# An antibody Fv against the helical face of an anti-sigma factor antagonist

The target is an anti-sigma factor antagonist from Chlorobiales, possibly one domain of the full protein. Its site is mostly helical, with a hydrophobic patch bordered by charged and polar side chains.

Target sequence: MNSRQHHAKHFSSYVLFATQNDEDFISLTLNTQVSSSRAVIEVSGELWGGEQSQPLYNEVTRLLEAGQKEVVLNISNVFFANSSGVGLLIRLHVKAEKLGAKLIIANPTPNLKKVFETMNLTQVLHIESAAA

Starting Fv: VH: QVQLVQSGAEVKKPGASVKVSCKASGYTFTDYVMHWVRQAPGQGLEWMGWINPNNGDTNYAQKFQGRVTMTRDTSISTAYMELSRLRSDDTAVYYCARNGFPSRYTPLVTAGYWGQGTLVTVSS VL: DIQMTQSPSSLSASVGDRVTITCRASQSVLSFLNWYQQKPGKAPKLLIYAVEFLESGVPSRFSGSGSGTDFTLTISSLQPEDFATYYCQQNLGGTATFGQGTKVEIK

This is the structural model for those sequences.
């Protein structure tokens, strides 16, 4: 973001250490667009569950409790999910089903698609690929 | 309001069969999978299987495969569970339970509404 | 088959106590985990689905947590109507297995 800041030498050293997989830099970014028929959340980064993924939990929960009947998670830019992150998707899926709504998990990367297949989730979760 | 009313208690001899009925009301019968769960006296809960009343598909727990048959009659909103070749350790209360949310391809087993239970006693 | 083991098998507690019941699966069930309450002579009642979500009408003193193989049901302040047997239940893969139950009794 601010790559040319006046303390760039200190931040250069910090940036070098930050590229060593410090948990403080595992980001999750959401962009929500709501229409009359559905909400689409563009999800970017990684899903680690717990506090790291709380923003996704909160945003999906907010939409479902506001009465949204279709919530789409576009995960085309999600490149990693651990078991806790997958567990979060499962919890949100079941919550949607309980409320008479549908959580659609769209455009998983090949790696995430393999994770879902390995966990036998392709018959449970609503997984779609627009680029099929 | 959802109600599940089961047939009355039964006393059977070993080797016989029993068929328990579960009449549903207060919802669209074909929209929700029906589970059967049993509980031997003083023991825990044991899931036996489910039936999808829309198409008649079933999934039985491995322990009961070959002895249990689950059926339904959609015209009277009634599910049935038949257990054959009864043994004394089949003595239990048998419950029907409706899934907590609508049926899908493979349901997430969540027993949201329960019948009153049917005692089946198997004694020589 | 996935085995579900609860701890403890029974406990004695007083009104107002915080009660914790654990449930362990023999292999990961991810977040496919429910909790039920059963009072003597009654059918079970669903309390919690998908690890943490309260069924309609269930008081907020009940909570659930965990993932994978280890799960916890907590009652933050035990009430007289909470003396019952509690069961965990996995629902991975279109089947179900219950834990053996935890009986919560009056001290």
């Amino acid at each position: 973001m601010n790559s040319r800041q006046h303390h760039a030498k200190h931040f250069s050293s910090y940036v070098l250490f930050a590229t060593q997989n410090d948990e403080d830099f595992i980001s999750l970014t959401l962009n929500t667009q709501v229409s009359s028929s559905r909400a689409v959340i563009e999800v970017s980064g990684e899903l680690w569950g717990g506090e790291q993924s709380q923003p996704l939990y909160n945003e999906v929960t907010r939409l479902l409790e506001a009465g949204q009947k279709e919530v789409v998670l576009n995960i085309s830019n999600v490149f990693f999910a651990n078991s806790s992150g997958v567990g979060l998707l499962i919890r949100l899926h079941v919550k949607a089903e309980k409320l008479g709504a549908k959580l659609i998990i769209a455009n998983p990367t090949p790696n995430l698609k393999k994770v879902f297949e390995t966990m036998n989730l392709t018959q449970v979760l609503h997984i779609e690929s627009a680029a099929a | 309001q959802v109600q599940l009313v089961q047939s009355g208690a039964e006393v059977k001899k070993p080797g016989a069969s029993v068929k328990v009925s579960c009449k549903a009301s207060g919802y669209t019968f074909t929209d929700y999978v029906m589970h059967w769960v049993r509980q031997a006296p003083g023991q825990g809960l044991e899931w036996m299987g489910w039936i999808n009343p829309n198409n008649g598909d079933t999934n039985y727990a491995q322990k009961f495969q070959g002895r249990v048959t689950m059926t339904r009659d959609t015209s009277i909103s009634t599910a049935y569970m038949e257990l054959s070749r009864l043994r004394s350790d089949d003595t239990a209360v048998y419950y029907c339970a409706r899934n907590g949310f609508p049926s899908r391809y493979t349901p997430l087993v969540t027993a949201g509404y329960w019948g009153q239970g049917t005692l089946v006693t198997v004694s020589s | 088959d996935i085995q579900m083991t609860q701890s403890p098998s029974s406990l004695s507690a007083s009104v107002g106590d915080r009660v914790t019941i654990t449930c362990r699966a023999s292999q990961s069930v991810l977040s496919f985990l429910n909790w039920y309450q059963q009072k003597p002579g009654k059918a079970p009642k669903l309390l919690i689905y998908a690890v943490e979500f309260l069924e309609s009408g269930v008081p907020s003193r009940f909570s659930g947590s965990g993932s994978g193989t280890d799960f916890t049901l907590t009652i933050s302040s035990l009430q007289p109507e909470d003396f019952a047997t509690y069961y965990c239940q996995q629902n991975l893969g279109g089947t179900a297995t219950f834990g053996q139950g935890t009986k919560v009794e009056i001290k």

Every structure and binding outcome here is computed, and none is measured. Antibody residues carry H: or L: for the heavy or light chain, numbered sequentially along each, while unprefixed residues belong to the target. Each candidate is built on the best design so far, called the reference.

At the start, CDR-L1 covers the hydrophobic patch of Ile90, Met119, Leu121 and Val124. CDR-L2 lies over Tyr57, Arg91 and Val94, and CDR-H3 reaches Val94, Glu97 and Lys98.

## Along the helix from Gly87 to Lys98

The first candidate, H:Phe101Tyr + L:Tyr49Trp, is predicted to bind far more weakly than the reference. Both original rings rest against Val94 and Lys98, and the edited Fv cannot be placed reliably. An extra hydroxyl and a larger ring may crowd this shared surface, though either could be responsible.

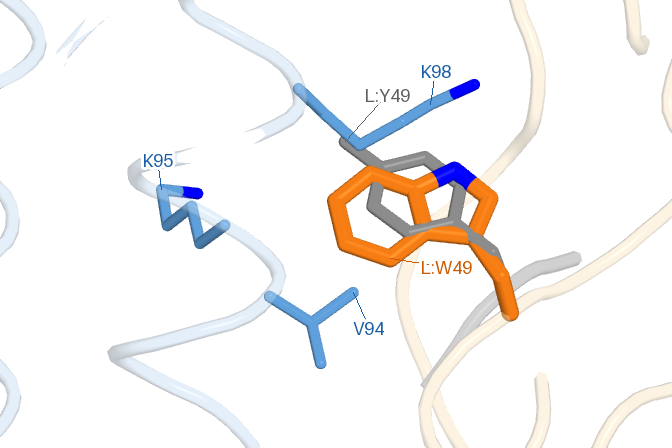
L:Tyr49Trp beside Val94, Lys95 and Lys98, with the old side chain in gray, the new one in orange and target residues in blue. Here and below, any dashes link polar atoms that lie close in one sampled model; only those that persist from model to model count as bonds in the text.

For L:Ser31Ala + L:Phe32Tyr + L:Glu52Asp, predicted affinity falls steeply relative to the reference. Originally, L:Ser31 hydrogen-bonds to Arg91, L:Phe32 covers Ile90, Leu121 and Val124, and L:Glu52 makes a salt bridge to Arg91 and a hydrogen bond to Tyr57. The new geometry is uncertain, but removing the serine hydroxyl and shortening the acid could loosen the hold on Arg91, while tyrosine brings polarity to a greasy patch.

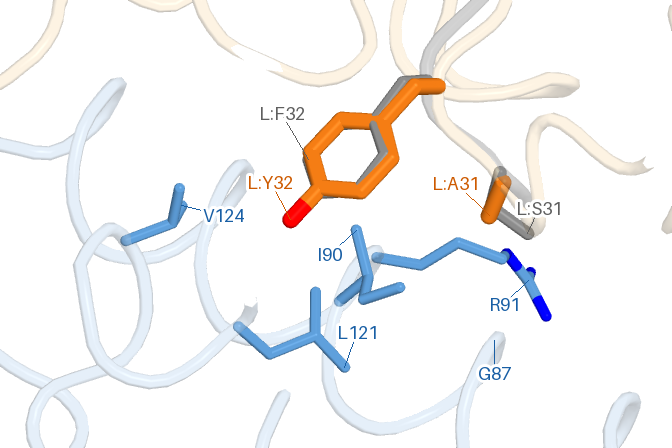
L:Ser31Ala and L:Phe32Tyr with Gly87, Ile90, Arg91, Leu121 and Val124.

Judged against the reference, H:Arg104Tyr + L:Phe32Asn confers greatly diminished predicted binding. No dependable complex emerges, so we can only argue from chemistry. Tyrosine cannot keep the arginine's salt bridge to Glu97, and asparagine is a poor substitute for a ring lying on aliphatic side chains.

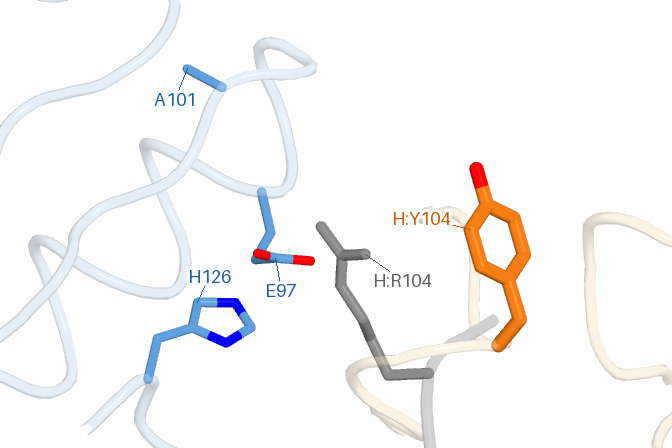
H:Arg104Tyr laid onto the earlier design's pose, near Glu97, Ala101 and His126.

Next is H:Pro102Glu + H:Leu108Phe + L:Ser31Gln versus the reference: the candidate is expected to bind much more weakly. H:Pro102 has no lasting target contact, H:Leu108 only grazes His93, Val94 and Val124, and L:Ser31 sits against Gly87, Ile90 and Arg91. Glutamine may be too long there, or the heavy-chain edits may reshape CDR-H3; the modelled placement is too uncertain to say.

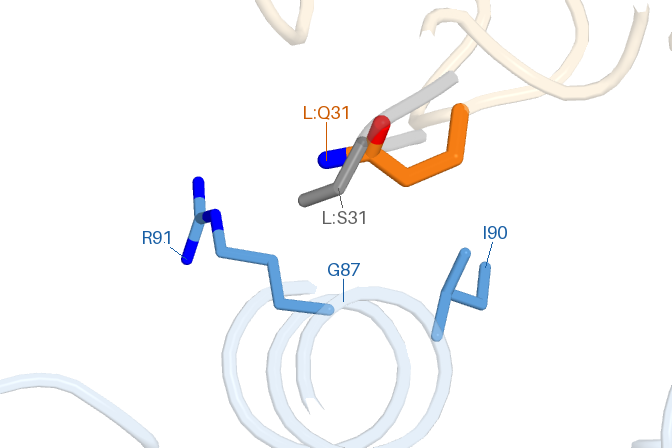
L:Ser31Gln next to Gly87, Ile90 and Arg91.

With H:Phe101Asp + L:Phe53Tyr, computed affinity drops far below the reference, and the binding mode is unresolved. Aspartate replaces a ring that touches Val94, Glu97 and Lys98, plausibly losing hydrophobic contact and repelling Glu97. L:Phe53 lies against Tyr57, Arg91 and Lys95, but the effect of its added hydroxyl cannot be separated out.

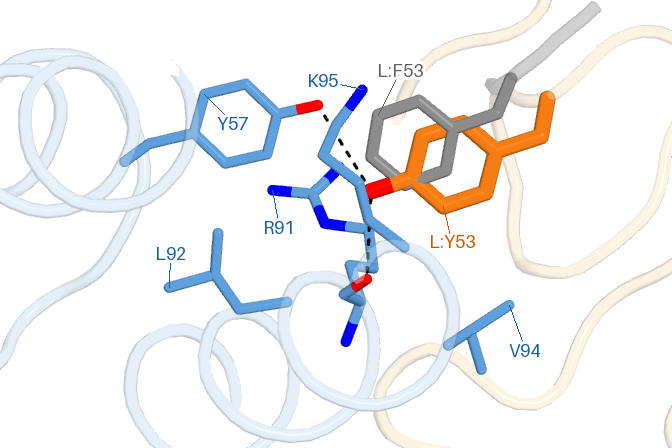
L:Phe53Tyr among Tyr57, Arg91, Leu92, Val94 and Lys95.

Compared with the reference, L:Phe32Leu + L:Phe53Ile gives much poorer modelled binding. The rings over Ile90 and along Arg91 both become smaller aliphatic groups, whose contacts cannot be assigned. Hydrophobicity alone seems insufficient for this pair of positions.

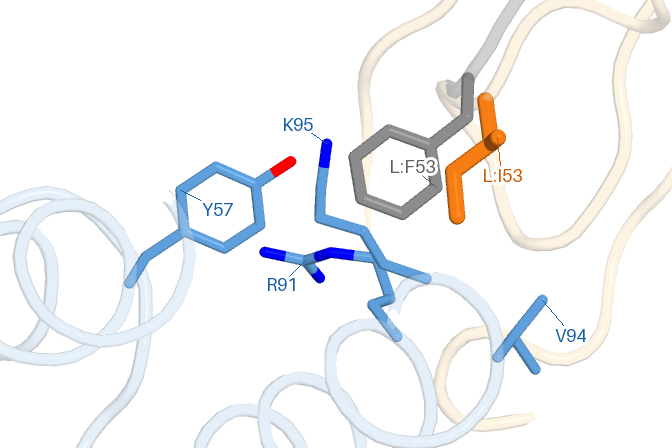
L:Phe53Ile with Tyr57, Arg91, Val94 and Lys95.

The H:Arg104Lys + L:Ser31Arg + L:Phe53Leu candidate is predicted to bind far less tightly than the reference. Lysine keeps the charge that pairs with Glu97 but has less reach, leucine removes the ring along Arg91, and the new arginine could repel Arg91 where serine hydrogen-bonds to it. Without a trustworthy structure, all remain suspects.

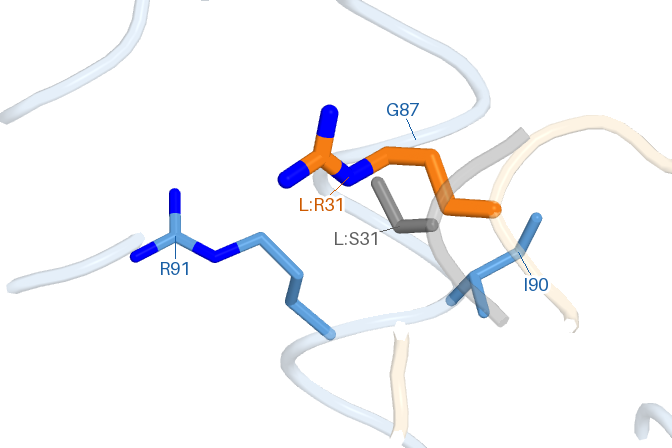
L:Ser31Arg beside Gly87, Ile90 and Arg91.

For L:Ser31Ile + L:Phe53Lys + L:Glu55Gly, expected affinity falls sharply from the reference, and the Fv has no well-defined seat. The edits remove the hydroxyl that binds Arg91 and the acid that pairs with Lys98, while adding positive charge near Arg91 and Lys95. That probably suits this basic helix poorly.

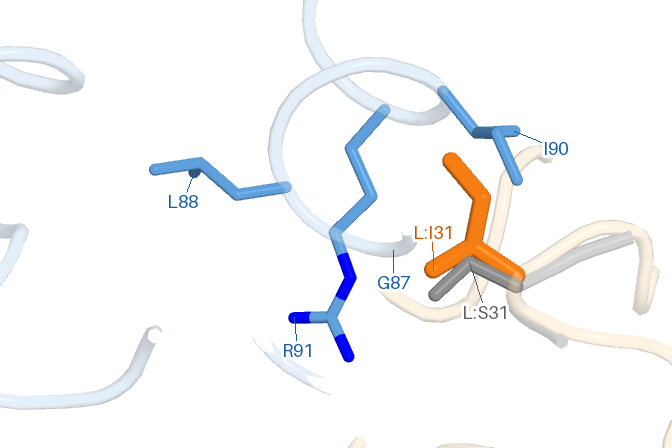
L:Ser31Ile superposed on the earlier design's pose, with Gly87, Leu88, Ile90 and Arg91.

## CDR-H3 and the surface from Glu97 to Val124

Judged against the reference, H:Gly100Leu + H:Thr106Pro confers improved predicted binding. Leucine rests on Lys98, which glycine only brushes, and proline meets Gln123 and Val124, where threonine has no stable contact. A hydrogen bond from the L:Gly66 backbone to Arg91 is lost. Added packing and a stiffer loop may explain the gain, although neither edit is tested alone. Both carry forward into the new reference.

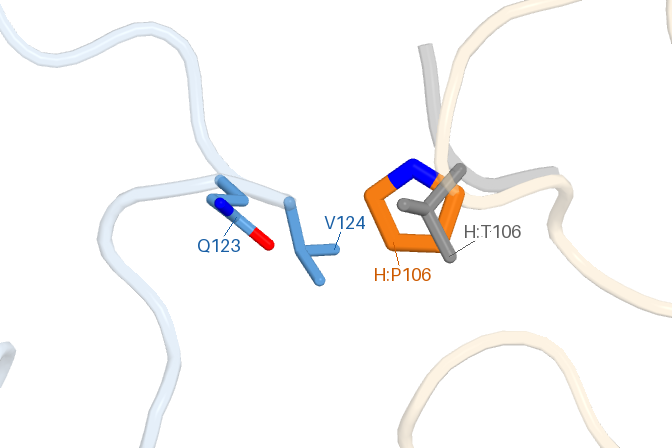
H:Thr106Pro alongside Gln123 and Val124.

Then comes H:Tyr105Phe + H:Pro107Gly versus this reference: the candidate binds far more weakly in the prediction, with no convincing orientation. The tyrosine merely skims Gln123 and the proline makes no persistent contact, so the old contacts do not explain the loss. Glycine might make the loop too flexible in this setting.

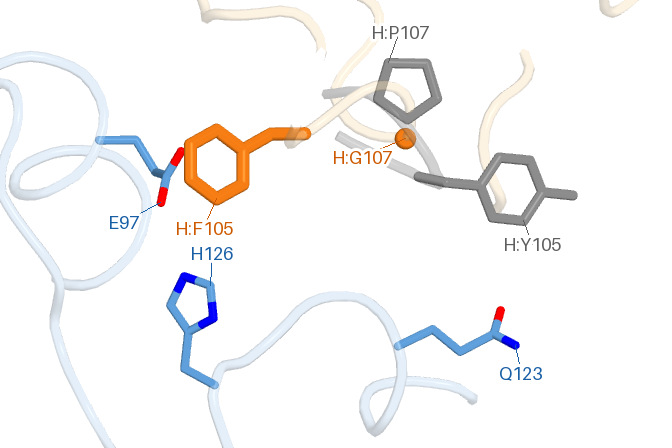
H:Tyr105Phe and H:Pro107Gly laid onto the earlier design's pose, near Glu97, Gln123 and His126.

For H:Val33Ala + H:Tyr105Phe + H:Pro107Gly, computed affinity lands far below the reference. H:Val33, in CDR-H1, does not consistently touch the target. Trimming it fails to rescue the same CDR-H3 pair, and the interface remains ill defined.

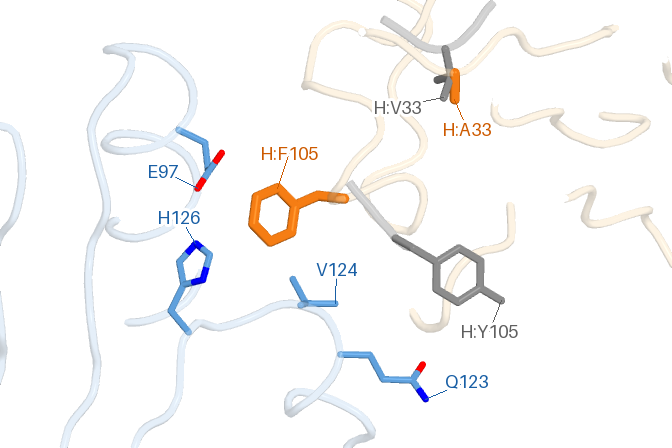
H:Tyr105Phe and H:Val33Ala with Glu97, Gln123, Val124 and His126.

Set against the reference, H:Phe101Trp + H:Arg104Lys + L:Phe53Leu greatly reduces predicted binding. In the reference, H:Arg104 both pairs with Glu97 and hydrogen-bonds to the backbones of Gln123 and Val124, a network lysine would struggle to reproduce. Tryptophan may also crowd Val94, and leucine may cover Arg91 less well than phenylalanine. No reliable arrangement is available to distinguish these possibilities.

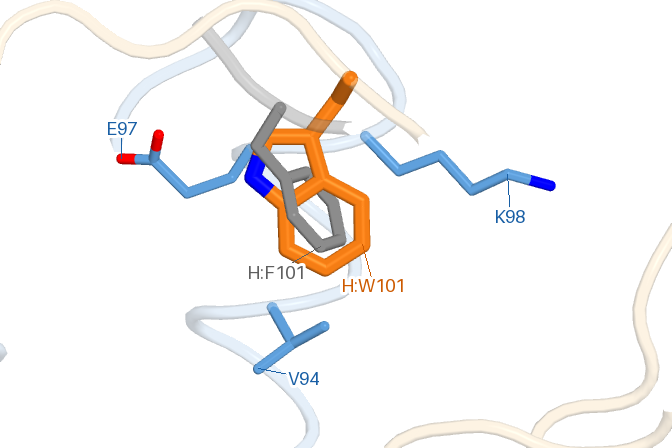
H:Phe101Trp beside Val94, Glu97 and Lys98.

## CDR-H3 and CDR-L1 around the hydrophobic patch

The H:Tyr105Phe + H:Pro107Gly + L:Phe32Leu candidate is predicted to bind more tightly than the reference, and replaces it. Where tyrosine only skims Gln123, H:Phe105 settles against His93, Glu97, Val124 and His126, and H:Gly107 gains a main-chain hydrogen bond with the Gln123 backbone. L:Leu32 keeps Ile90 but releases Leu121 and Val124, while H:Leu108 takes up Val124 and L:Leu30 extends to Ser83 and Val86. In exchange, H:Leu100 and H:Phe101 leave Lys98, and H:Arg104 loses its hydrogen bond to Val124.

The heavy-chain pair alone fares badly on the same reference, so L:Phe32Leu makes the difference here, perhaps by freeing room around Val124 for CDR-H3. Its earlier poor showing with L:Phe53Ile warns against treating it as favorable by itself.

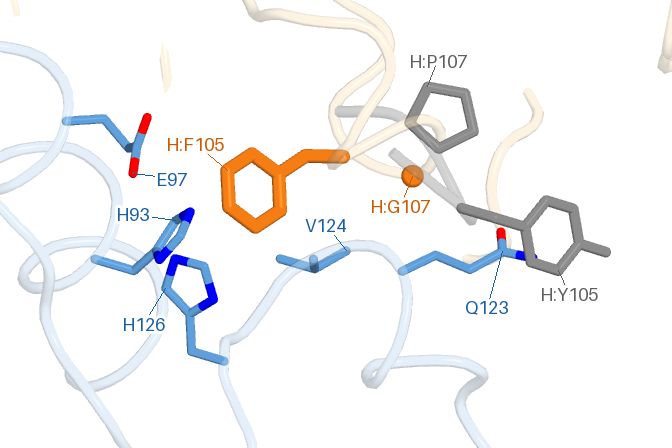
H:Tyr105Phe and H:Pro107Gly with His93, Glu97, Gln123, Val124 and His126, the old binder laid onto the new pose.

For H:Phe105Pro + H:Gly107Ser + L:Ser31Arg, predicted affinity falls relative to the reference, which stays in place. Proline gives up the ring's broad packing and just brushes Gln123. H:Ser107 trades the backbone bond with Gln123 for a hydrogen bond to His93 and contact with Val124. L:Arg31 loses serine's hydrogen bond to the Gly87 backbone and brings like charge close to Arg91. Neighboring contacts also shuffle, but lost packing and repulsion plausibly outweigh the gains.

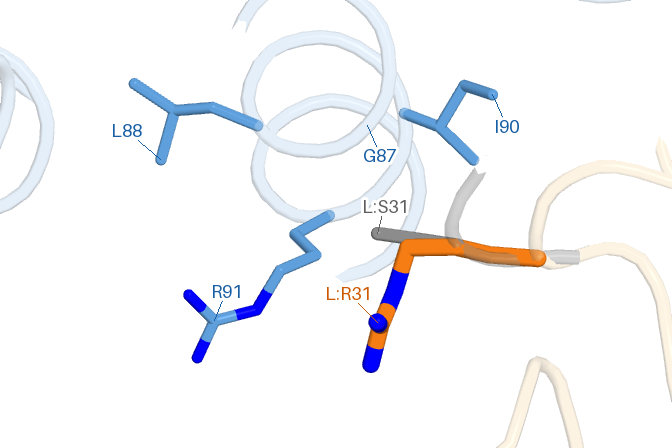
L:Ser31Arg with Gly87, Leu88, Ile90 and Arg91.

## The whole interface

The best design carries H:Gly100Leu + H:Tyr105Phe + H:Thr106Pro + H:Pro107Gly + L:Phe32Leu. It is predicted to bind far better than the start, with a confidently modelled interface.

Final Fv: VH: QVQLVQSGAEVKKPGASVKVSCKASGYTFTDYVMHWVRQAPGQGLEWMGWINPNNGDTNYAQKFQGRVTMTRDTSISTAYMELSRLRSDDTAVYYCARNLFPSRFPGLVTAGYWGQGTLVTVSS VL: DIQMTQSPSSLSASVGDRVTITCRASQSVLSLLNWYQQKPGKAPKLLIYAVEFLESGVPSRFSGSGSGTDFTLTISSLQPEDFATYYCQQNLGGTATFGQGTKVEIK

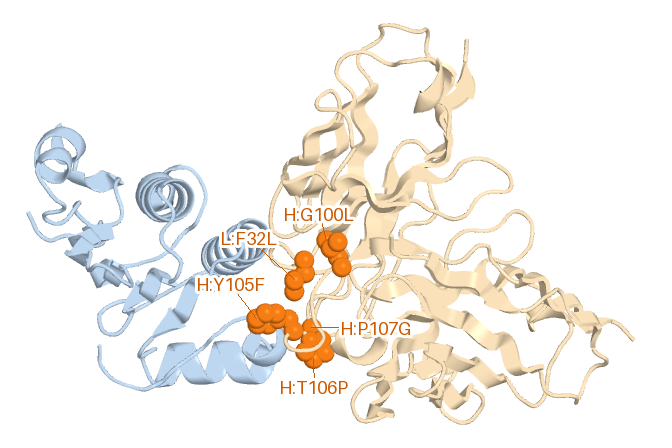
The whole final complex, with the target in pale blue, the binder in pale orange and side chains that differ from the start as orange spheres.

The predictions favor hydrophobic cover from L:Leu30 over Ile90, Met119 and Leu121, and rings at H:101, L:49 and L:53 around Val94. Arg91 is met by a small polar residue at L:31 and an acid at L:52. Toward Gln123 and Val124, the favored arrangement combines phenylalanine at H:105, proline at H:106, glycine at H:107 and leucine at H:108, accompanied by the smaller leucine at L:32.

They disfavor bulk or positive charge at L:31, polar replacements at L:32, changes to H:Phe101, H:Arg104 or L:Phe53, and H:Tyr105Phe + H:Pro107Gly while L:32 keeps its ring. Since the edits come in groups, these cautions apply more firmly to the combinations than to any single residue.